Reading an antibody interface on cobalamin adenosyltransferase

The target is a bacterial cobalamin adenosyltransferase, an enzyme that attaches an adenosyl group to vitamin B12. The site is a patch of helices and loops, edged by strands, where hydrophobic side chains lie among charged ones.

Target sequence: MVTLADARRVIAAAEQKAGEIGQPMNIAVADAGGNLVAHVRMDGAWMGSVDISIKKAWTSRAFDIATKDLAPLSQPGKDFFGIHASNDGRVMIFAGGIPLKRDGQVVGAIGVSGGSGKQDHEVAEAGAKAF

The binder is an antibody Fv, numbered sequentially along each chain.

Starting design: VH: DVQLQESGPSLVKPSQTLSLTCSVTGDTSSSKPWSWIRKFPGNRLEYMGFVFHDGRTSYNPSLKSRISITRDTSKNQYYLDLNSVTTEDTATYYCANFPGSYWGQGTLVTVSA VL: DIVLTQSPATLSVTPGNSVSLSCRASQSIDDYLHWYQQKSHESPRLLIKYADKRESGIPSRFSGSGSGTDFTLSINSVETEDFGMYFCQQRYSSTSTFGGGTKLEIK

Co-folded model of the target and the binder:
């Protein structure tokens, strides 16, 4: 189970990485049900990325994959094009969402938004490693 | 811990259907995609396809006329059917999760008369 | 399909020395390149994801680098348990492909 303490530790690590790369971020942690546990918006981070970070965490838990891996499957002409319109538009098909695993099971996810896809994924990875 | 175990026949005759089962233990998530990969003699790996939690699939185009990947969520099992096999389909078959953190032990299937 | 060309096909090394394995893609795959190890009679083991991100539980002597078309797996101070086959995989396209592999063997 993802506790609030877990979420704070994950977010702290992600914030540190965001600061190191100079990119303000929104960082969200969701539990096994895809429900938000904690979210921070770093000063200067885009307001539109609040929702996106939360949805990246939700997407990553809903499909148990990094959203970066979903991206190439869901482009125009690919087998899963249109998946981003499903689930009332909650499916984010670009990098920044990563599952949180414990004992080989996905128990939650982190979602990061505010920079390039590479930056978002890098920050999410730093958070996930602290889980 | 997640464990994957392939099962099925080790010998299949040409023109028949190769059918394999992947049984998953220790993973309670039904949303995780599952893949099939095969390794030919000579160490060449070929990605065959995968199935999403809701039954949707993505197949290697070279196999799309012959392959079916399905699942039974109540049994936590994933299935590979490859129709009309030839000796060129002789390989070790693996199931794996997406993105590839967990692989089964593999099962050698020989296609010969 | 995206072709991955691995070189060399075989690499002989004395334990304790360092090696680099090459994977070249026929087109840019950004950083969607993953590295696997497969020892005799074992299943493939994921080492590196996204070109340079070490998988949990993988020793720090393994590292990856590259983007676009040219990728490298480096092994510092090779240990005896490191001998076996190494494969690269691209997941840039919906039709994933693997390289032909590099055999790492004792010199």
């Amino acid at each position: 189970m993802v506790t609030l303490a877990d979420a704070r530790r994950v977010i702290a690590a992600a914030e540190q990485k965001a600061g190191e790369i100079g990119q303000p971020m929104n960082i969200a942690v969701a539990d096994a049900g895809g429900n938000l546990v904690a979210h921070v918006r770093m000063d200067g981070a885009w307001m539109g990325s609040v929702d996106i970070s939360i949805k990246k965490a939700w997407t990553s838990r809903a499909f148990d994959i990094a959203t970066k891996d979903l991206a190439p499957l869901s482009q125009p002409g690919k087998d899963f094009f249109g998946i981003h319109a499903s689930n009332d538009g909650r499916v984010m098909i670009f990098a920044g969402g990563i599952p949180l695993k414990r004992d080989g099971q996905v128990v939650g996810a982190i979602g990061v938004s505010g920079g390039s896809g590479k930056q978002d994924h890098e920050v999410a990875e730093a958070g996930a490693k602290a889980f | 811990d997640v464990q994957l175990q392939e099962s099925g026949p080790s010998l299949v005759k040409p023109s028949q259907t190769l059918s394999l089962t992947c049984s998953v233990t220790g993973d309670t998530s039904s949303s995780k995609p599952w893949s099939w990969i095969r390794k030919f003699p000579g160490n060449r790996l070929e990605y065959m396809g995968f199935v999403f939690h809701d039954g949707r699939t993505s197949y290697n185009p070279s196999l799309k006329s012959r392959i079916s990947i399905t699942r039974d969520t109540s049994k936590n099992q994933y299935y590979l059917d490859l129709n009309s096999v030839t000796t060129e389909d002789t390989a070790t078959y693996y199931c794996a999760n997406f993105p590839g953190s967990y692989w089964g032990q593999g099962t050698l299937v020989t296609v010969s008369a | 399909d995206i072709v991955l060309t691995q070189s060399p096909a075989t690499l002989s090394v004395t334990p304790g020395n360092s090696v680099s394995l090459s994977c070249r893609a026929s087109q840019s795959i950004d950083d969607y390149l993953h590295w696997y190890q497969q020892k005799s009679h074992e299943s493939p083991r994921l080492l590196i994801k996204y070109a340079d991100k070490r998988e949990s539980g993988i020793p720090s002597r393994f590292s990856g680098s590259g983007s676009g078309t040219d990728f490298t797996l480096s092994i510092n101070s090779v240990e005896t348990e490191d001998f076996g086959m190494y494969f690269c995989q691209q997941r840039y396209s919906s039709t994933s492909t693997f390289g032909g592999g590099t055999k790492l063997e004792i010199k």

Every structure and outcome here is a computer's prediction of the interface, and none comes from an experiment. Each design is compared with the parent, the best design so far. Binder residues are marked heavy or light, and all others belong to the target.

We begin with heavy T57G + light Y50E. Heavy Thr57, in CDR-H2, only grazes Asp79 and Phe80, while light Tyr50, in CDR-L2, lies against Lys68 and His121 and hydrogen-bonds to Asp69. The design ranks worse, with no reliable placement on the target. Trading a ring for a negative charge near Asp69 is a plausible cause, though the glycine may contribute.

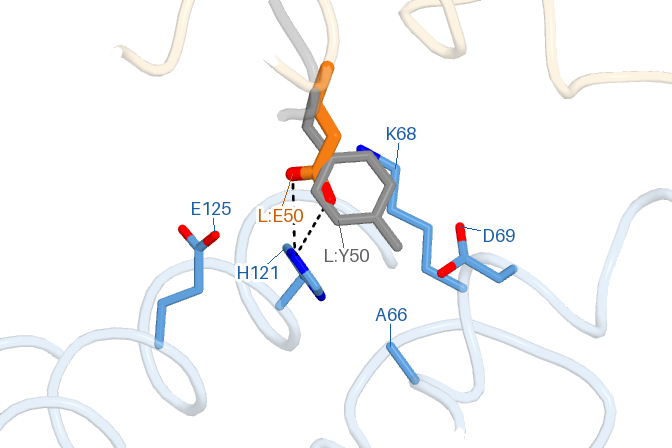
Light Y50E near Lys68, Asp69 and His121, with the old side chain gray, the new one orange and target residues blue. Here and below, any dashes link polar atoms that lie close in one sampled model; the text counts only contacts that most of the models share.

In heavy S31D + light R91Y, the CDR-H1 serine starts out hydrogen-bonded to Asp64, and the CDR-L3 arginine brushes Asp69 and Pro72. This pair ranks worse. Heavy Asp31 holds no lasting contact, and light Tyr91 just reaches Pro72. The lost hydrogen bond may matter, as may removing a positive charge near Asp69.

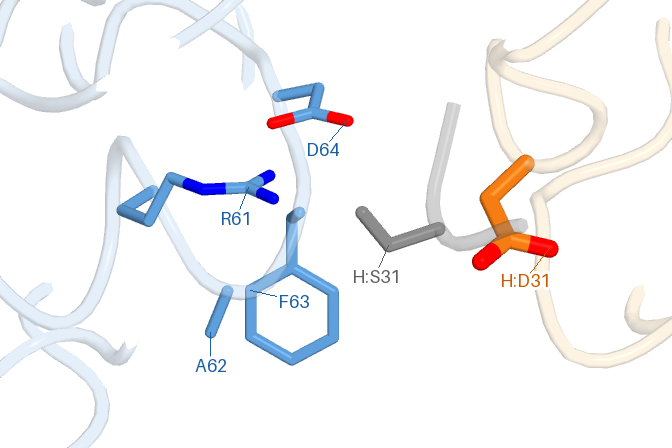
Heavy S31D beside Arg61, Ala62, Phe63 and Asp64.

Light K53T + S94E changes a CDR-L2 lysine resting on Glu125 and a CDR-L3 serine that skims Leu73 and Lys78. It ranks better and becomes the parent. Light Thr53 still rests on Glu125. Light Glu94 lies against Lys78 and Asp79 and hydrogen-bonds to the Asp79 backbone, despite their like charges. These contacts look helpful, but this design cannot separate the two swaps.

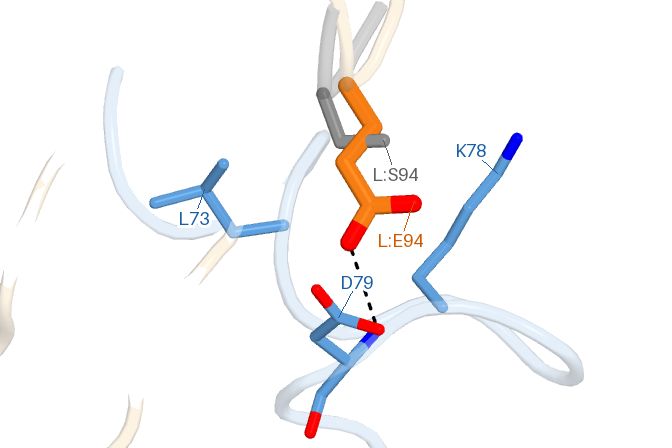
Light S94E with Leu73, Lys78 and Asp79.

Heavy S29V replaces a CDR-H1 serine that hydrogen-bonds to Asp64. The result ranks worse. Valine makes no stable contact, heavy Thr28 loses its backbone hydrogen bond to Gln105, and heavy Phe98 leaves Asp69. Heavy Lys32 gains a salt bridge to Asp64 and heavy Phe52 meets Leu70, evidently without making up the difference. The serine's hydroxyl probably helps seat this loop.

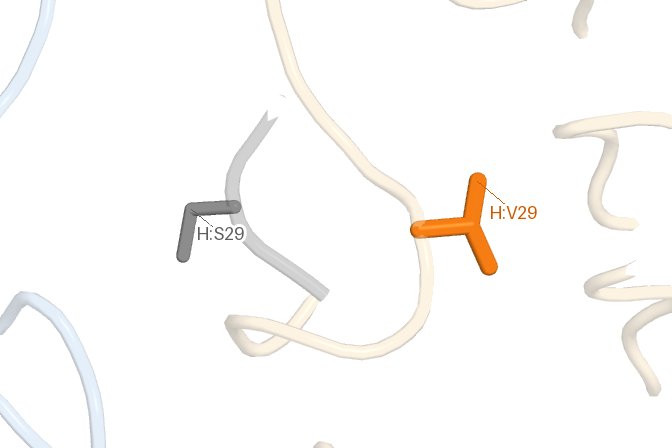
Heavy S29V, with the parent overlaid on the variant's pose.

Heavy F98W enlarges a CDR-H3 ring that sits against Asp69 and Leu73. The ranking hardly moves, so phenylalanine stays. Tryptophan keeps those contacts and adds Ile65, while the bond from heavy Thr28 to Gln105 disappears. There seems to be room for a larger ring, but no net reward.

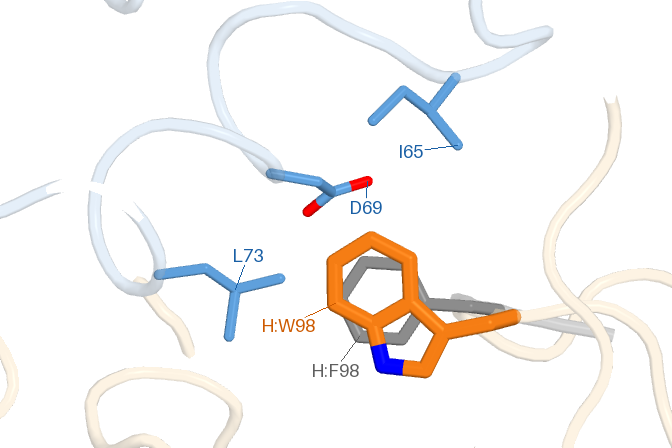
Heavy F98W among Ile65, Asp69 and Leu73.

Light E94S restores the original serine, removing the glutamate that lies along Lys78 and Asp79 and bonds to the latter's backbone. It ranks about level with the parent, which keeps Glu94. The serine only skims Leu73 and Lys78, and light Asp52 loses a salt bridge to Lys118. Since this design differs from the start only by light K53T, that swap probably supplied much of the earlier gain, although its contacts do not show why.

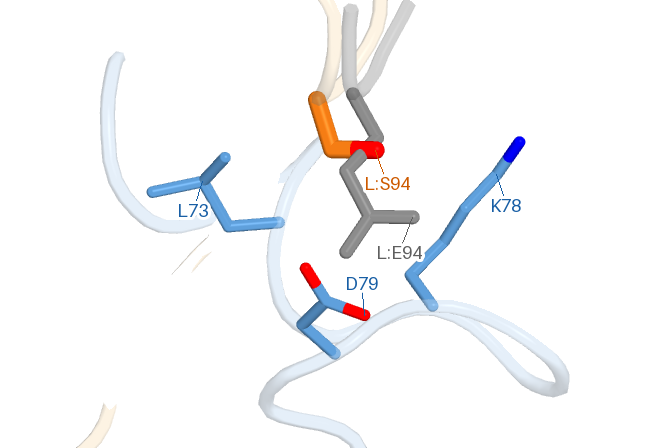
Light E94S next to Leu73, Lys78 and Asp79.

Light D31L puts leucine in place of the CDR-L1 aspartate that forms a salt bridge with Lys68. This ranks far worse, and no dependable pose emerges. Leucine is similar in size but cannot pair with the lysine's charge, which suggests that the bridge anchors the light chain.

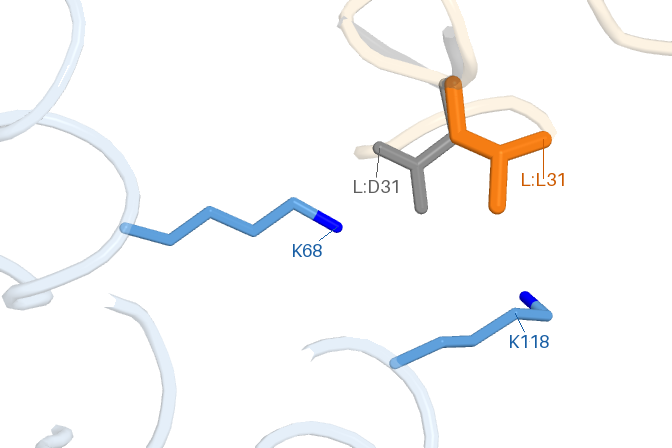
Light D31L near Lys68 and Lys118, overlaid on the parent's pose.

Light D31S offers Lys68 a small polar side chain instead of that same salt bridge. It too ranks far worse, leaving the binder's position uncertain. A hydroxyl is apparently no substitute for the negative charge.

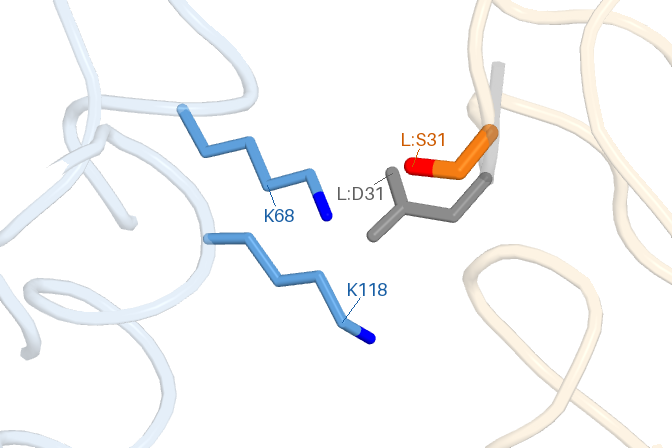
Light D31S with Lys68 and Lys118.

Heavy S31E + Y102D alters two light touches: in this parent the serine grazes Ala62, Phe63 and Asp64, and the CDR-H3 tyrosine grazes Lys101 and Gly104. The ranking is essentially unchanged, and neither swap is kept. Heavy Glu31 settles against the serine's neighbors, while heavy Asp102 finds no lasting partner. The heavy Thr28 bond to Gln105 and the heavy Phe98 contact with Asp69 are lost, so gains and losses may cancel. An acid at heavy 31 can evidently be tolerated, which cautions against blaming its charge alone for the earlier S31D result.

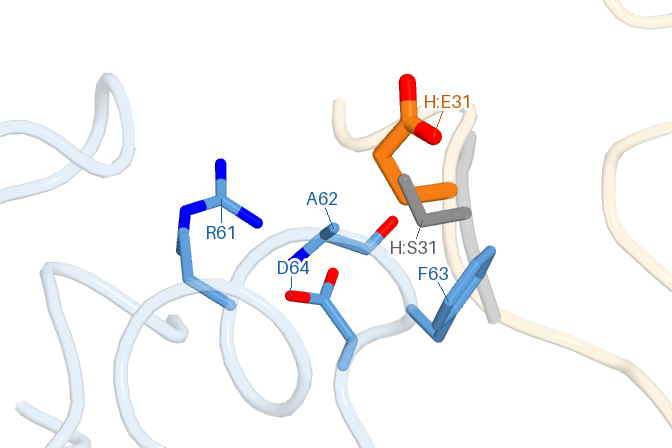
Heavy S31E alongside Arg61, Ala62, Phe63 and Asp64.

Heavy T57S trims a methyl group from a threonine at the fringe of Asp79. The design ranks about the same, and threonine remains. Serine makes the same faint contact, so the methyl seems to matter little.

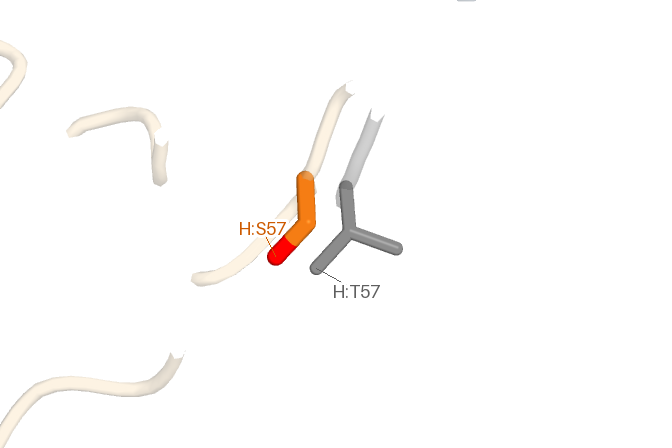
Close-up of heavy T57S.

Heavy P33R exchanges a CDR-H1 proline nestled against Ile65. The design ranks far worse and has no trustworthy pose. A long, charged arginine probably fits poorly against this hydrophobic spot, and losing proline's rigidity may also reshape the loop.

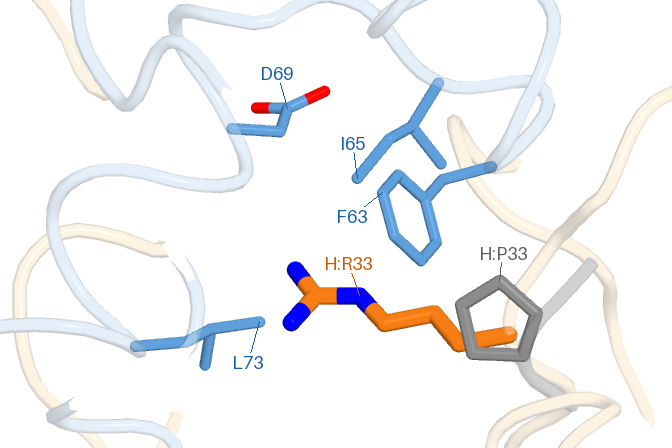
Heavy P33R overlaid on the parent's pose, with Phe63, Ile65, Asp69 and Leu73.

Light Y50L returns to the tyrosine that contacts Lys68 and His121 and hydrogen-bonds to Asp69. Leucine ranks far worse, with no convincing placement. Because the swap comes alone, it points to the tyrosine itself. Neither leucine nor the earlier glutamate offers a flat ring with a hydrogen-bond donor, and that combination is likely what this spot needs.

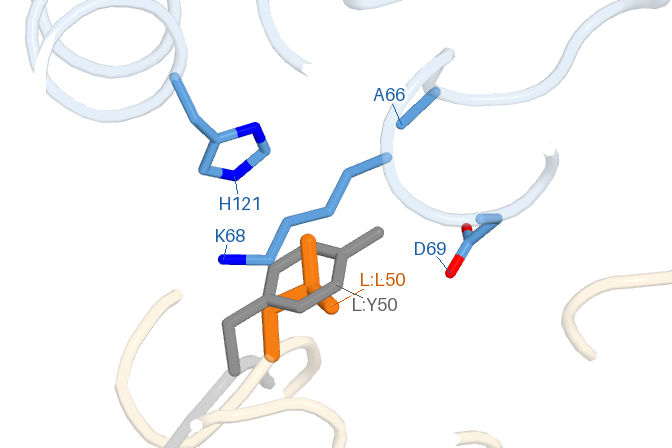
Light Y50L amid Ala66, Lys68, Asp69 and His121.

Light Y32D + R91F changes a CDR-L1 tyrosine that lies on Lys68 and Pro72 and hydrogen-bonds to the Lys68 backbone, along with an arginine that merely brushes Pro72. The pair ranks far worse, and the complex cannot be modelled with confidence. The tyrosine had more contact to lose and is the likelier cause, but both designs that replace light Arg91 have ranked worse, so it may matter too.

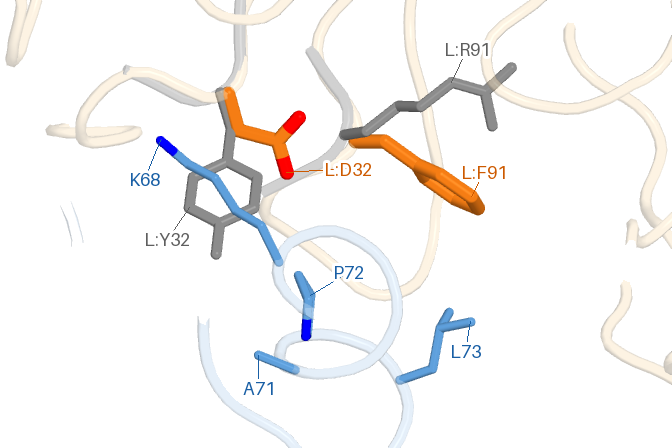
Light Y32D + R91F overlaid on the parent's pose, with Lys68, Ala71, Pro72 and Leu73.

In heavy S31G + F50S, the serine is at the edge of Ala62, Phe63 and Asp64, and the CDR-H2 phenylalanine presses on Leu73 and Phe80. Together the swaps rank far worse, giving no settled pose. Serine cannot cover that hydrophobic patch as a ring does, which is the likely loss, though glycine could also loosen CDR-H1.

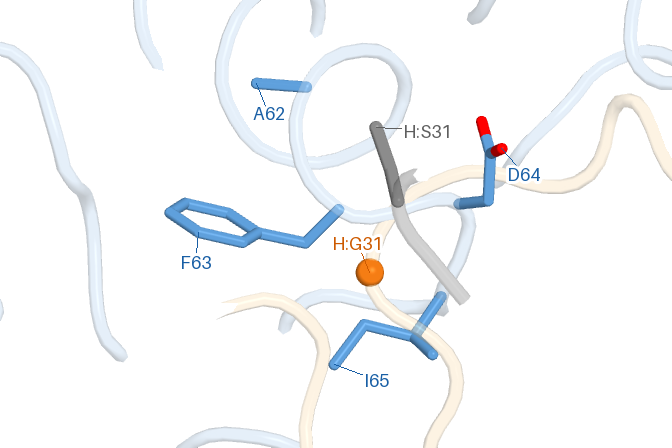
Heavy S31G overlaid on the parent's pose, with Ala62, Phe63, Asp64 and Ile65.

Heavy F50Y + light D31F alters both the ring on Leu73 and Phe80 and the salt bridge to Lys68. It ranks on a par with the parent and is not carried forward. The binder, however, sits differently: heavy Tyr50 contacts and hydrogen-bonds to Glu20, and light Phe31 lies against Lys118 and His121. A similar rank can hide a different interface, so this does not show that the original pose can spare its salt bridge.

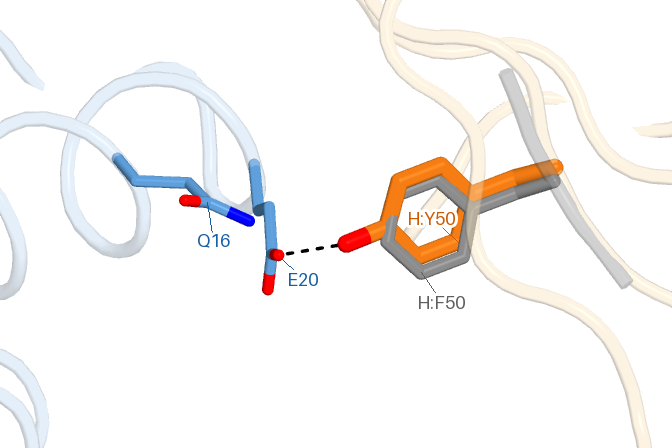
Heavy F50Y near Gln16 and Glu20, with the parent overlaid on the variant's pose.

Light S93D adds a charge in CDR-L3, where the serine has no consistent target contact. It ranks better and becomes the parent. Light Asp93 only just reaches Lys78. Across the interface, heavy Ser29 gains a backbone hydrogen bond to Arg61, and heavy Ser31 and Lys32 gain such bonds to Asp64, while heavy Gly26 loses its bond to Gln105. Attraction to Lys78 may help the binder settle, though so faint a contact does not fully explain the gain.

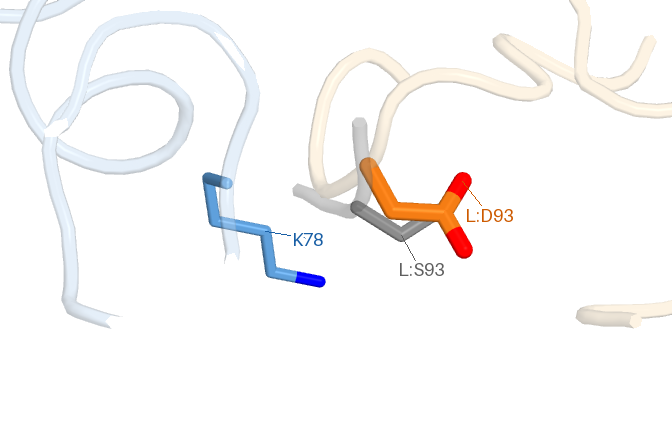
Light S93D beside Lys78.

That design is the best overall, carrying light K53T + S93D + S94E. It ranks far better than the start, and its predicted interface is moderately confident.

Final design: VH: DVQLQESGPSLVKPSQTLSLTCSVTGDTSSSKPWSWIRKFPGNRLEYMGFVFHDGRTSYNPSLKSRISITRDTSKNQYYLDLNSVTTEDTATYYCANFPGSYWGQGTLVTVSA VL: DIVLTQSPATLSVTPGNSVSLSCRASQSIDDYLHWYQQKSHESPRLLIKYADTRESGIPSRFSGSGSGTDFTLSINSVETEDFGMYFCQQRYDETSTFGGGTKLEIK

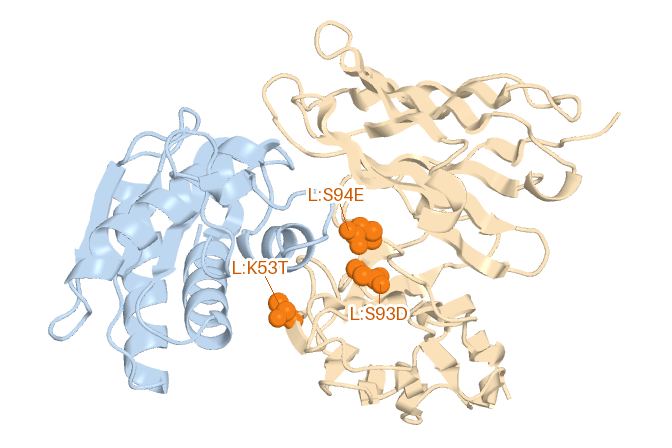
The whole final complex, with the target pale blue, the binder pale orange and side chains that differ from the start as orange spheres.

The predictions favor a binder that surrounds Lys68, with aspartate at light 31 for the salt bridge, tyrosine at light 50 reaching Asp69 and His121, and probably tyrosine at light 32 over Pro72. On the hydrophobic surface formed by Ile65, Leu73 and Phe80, they favor compact proline at heavy 33 and, less certainly, phenylalanine at heavy 50. Either phenylalanine or tryptophan serves at heavy 98.

At the edges, the predictions favor serine at heavy 29 near Arg61 and Asp64, threonine at light 53 by Glu125, and aspartate at light 93 near Lys78. Light Glu94 forms a salt bridge to Lys78 in the final model, though it proved dispensable in an earlier parent. To keep this pose, avoid neutralizing light 31, stripping the rings from the light-chain tyrosines or heavy 50, placing a bulky charge at heavy 33, or making heavy 29 hydrophobic.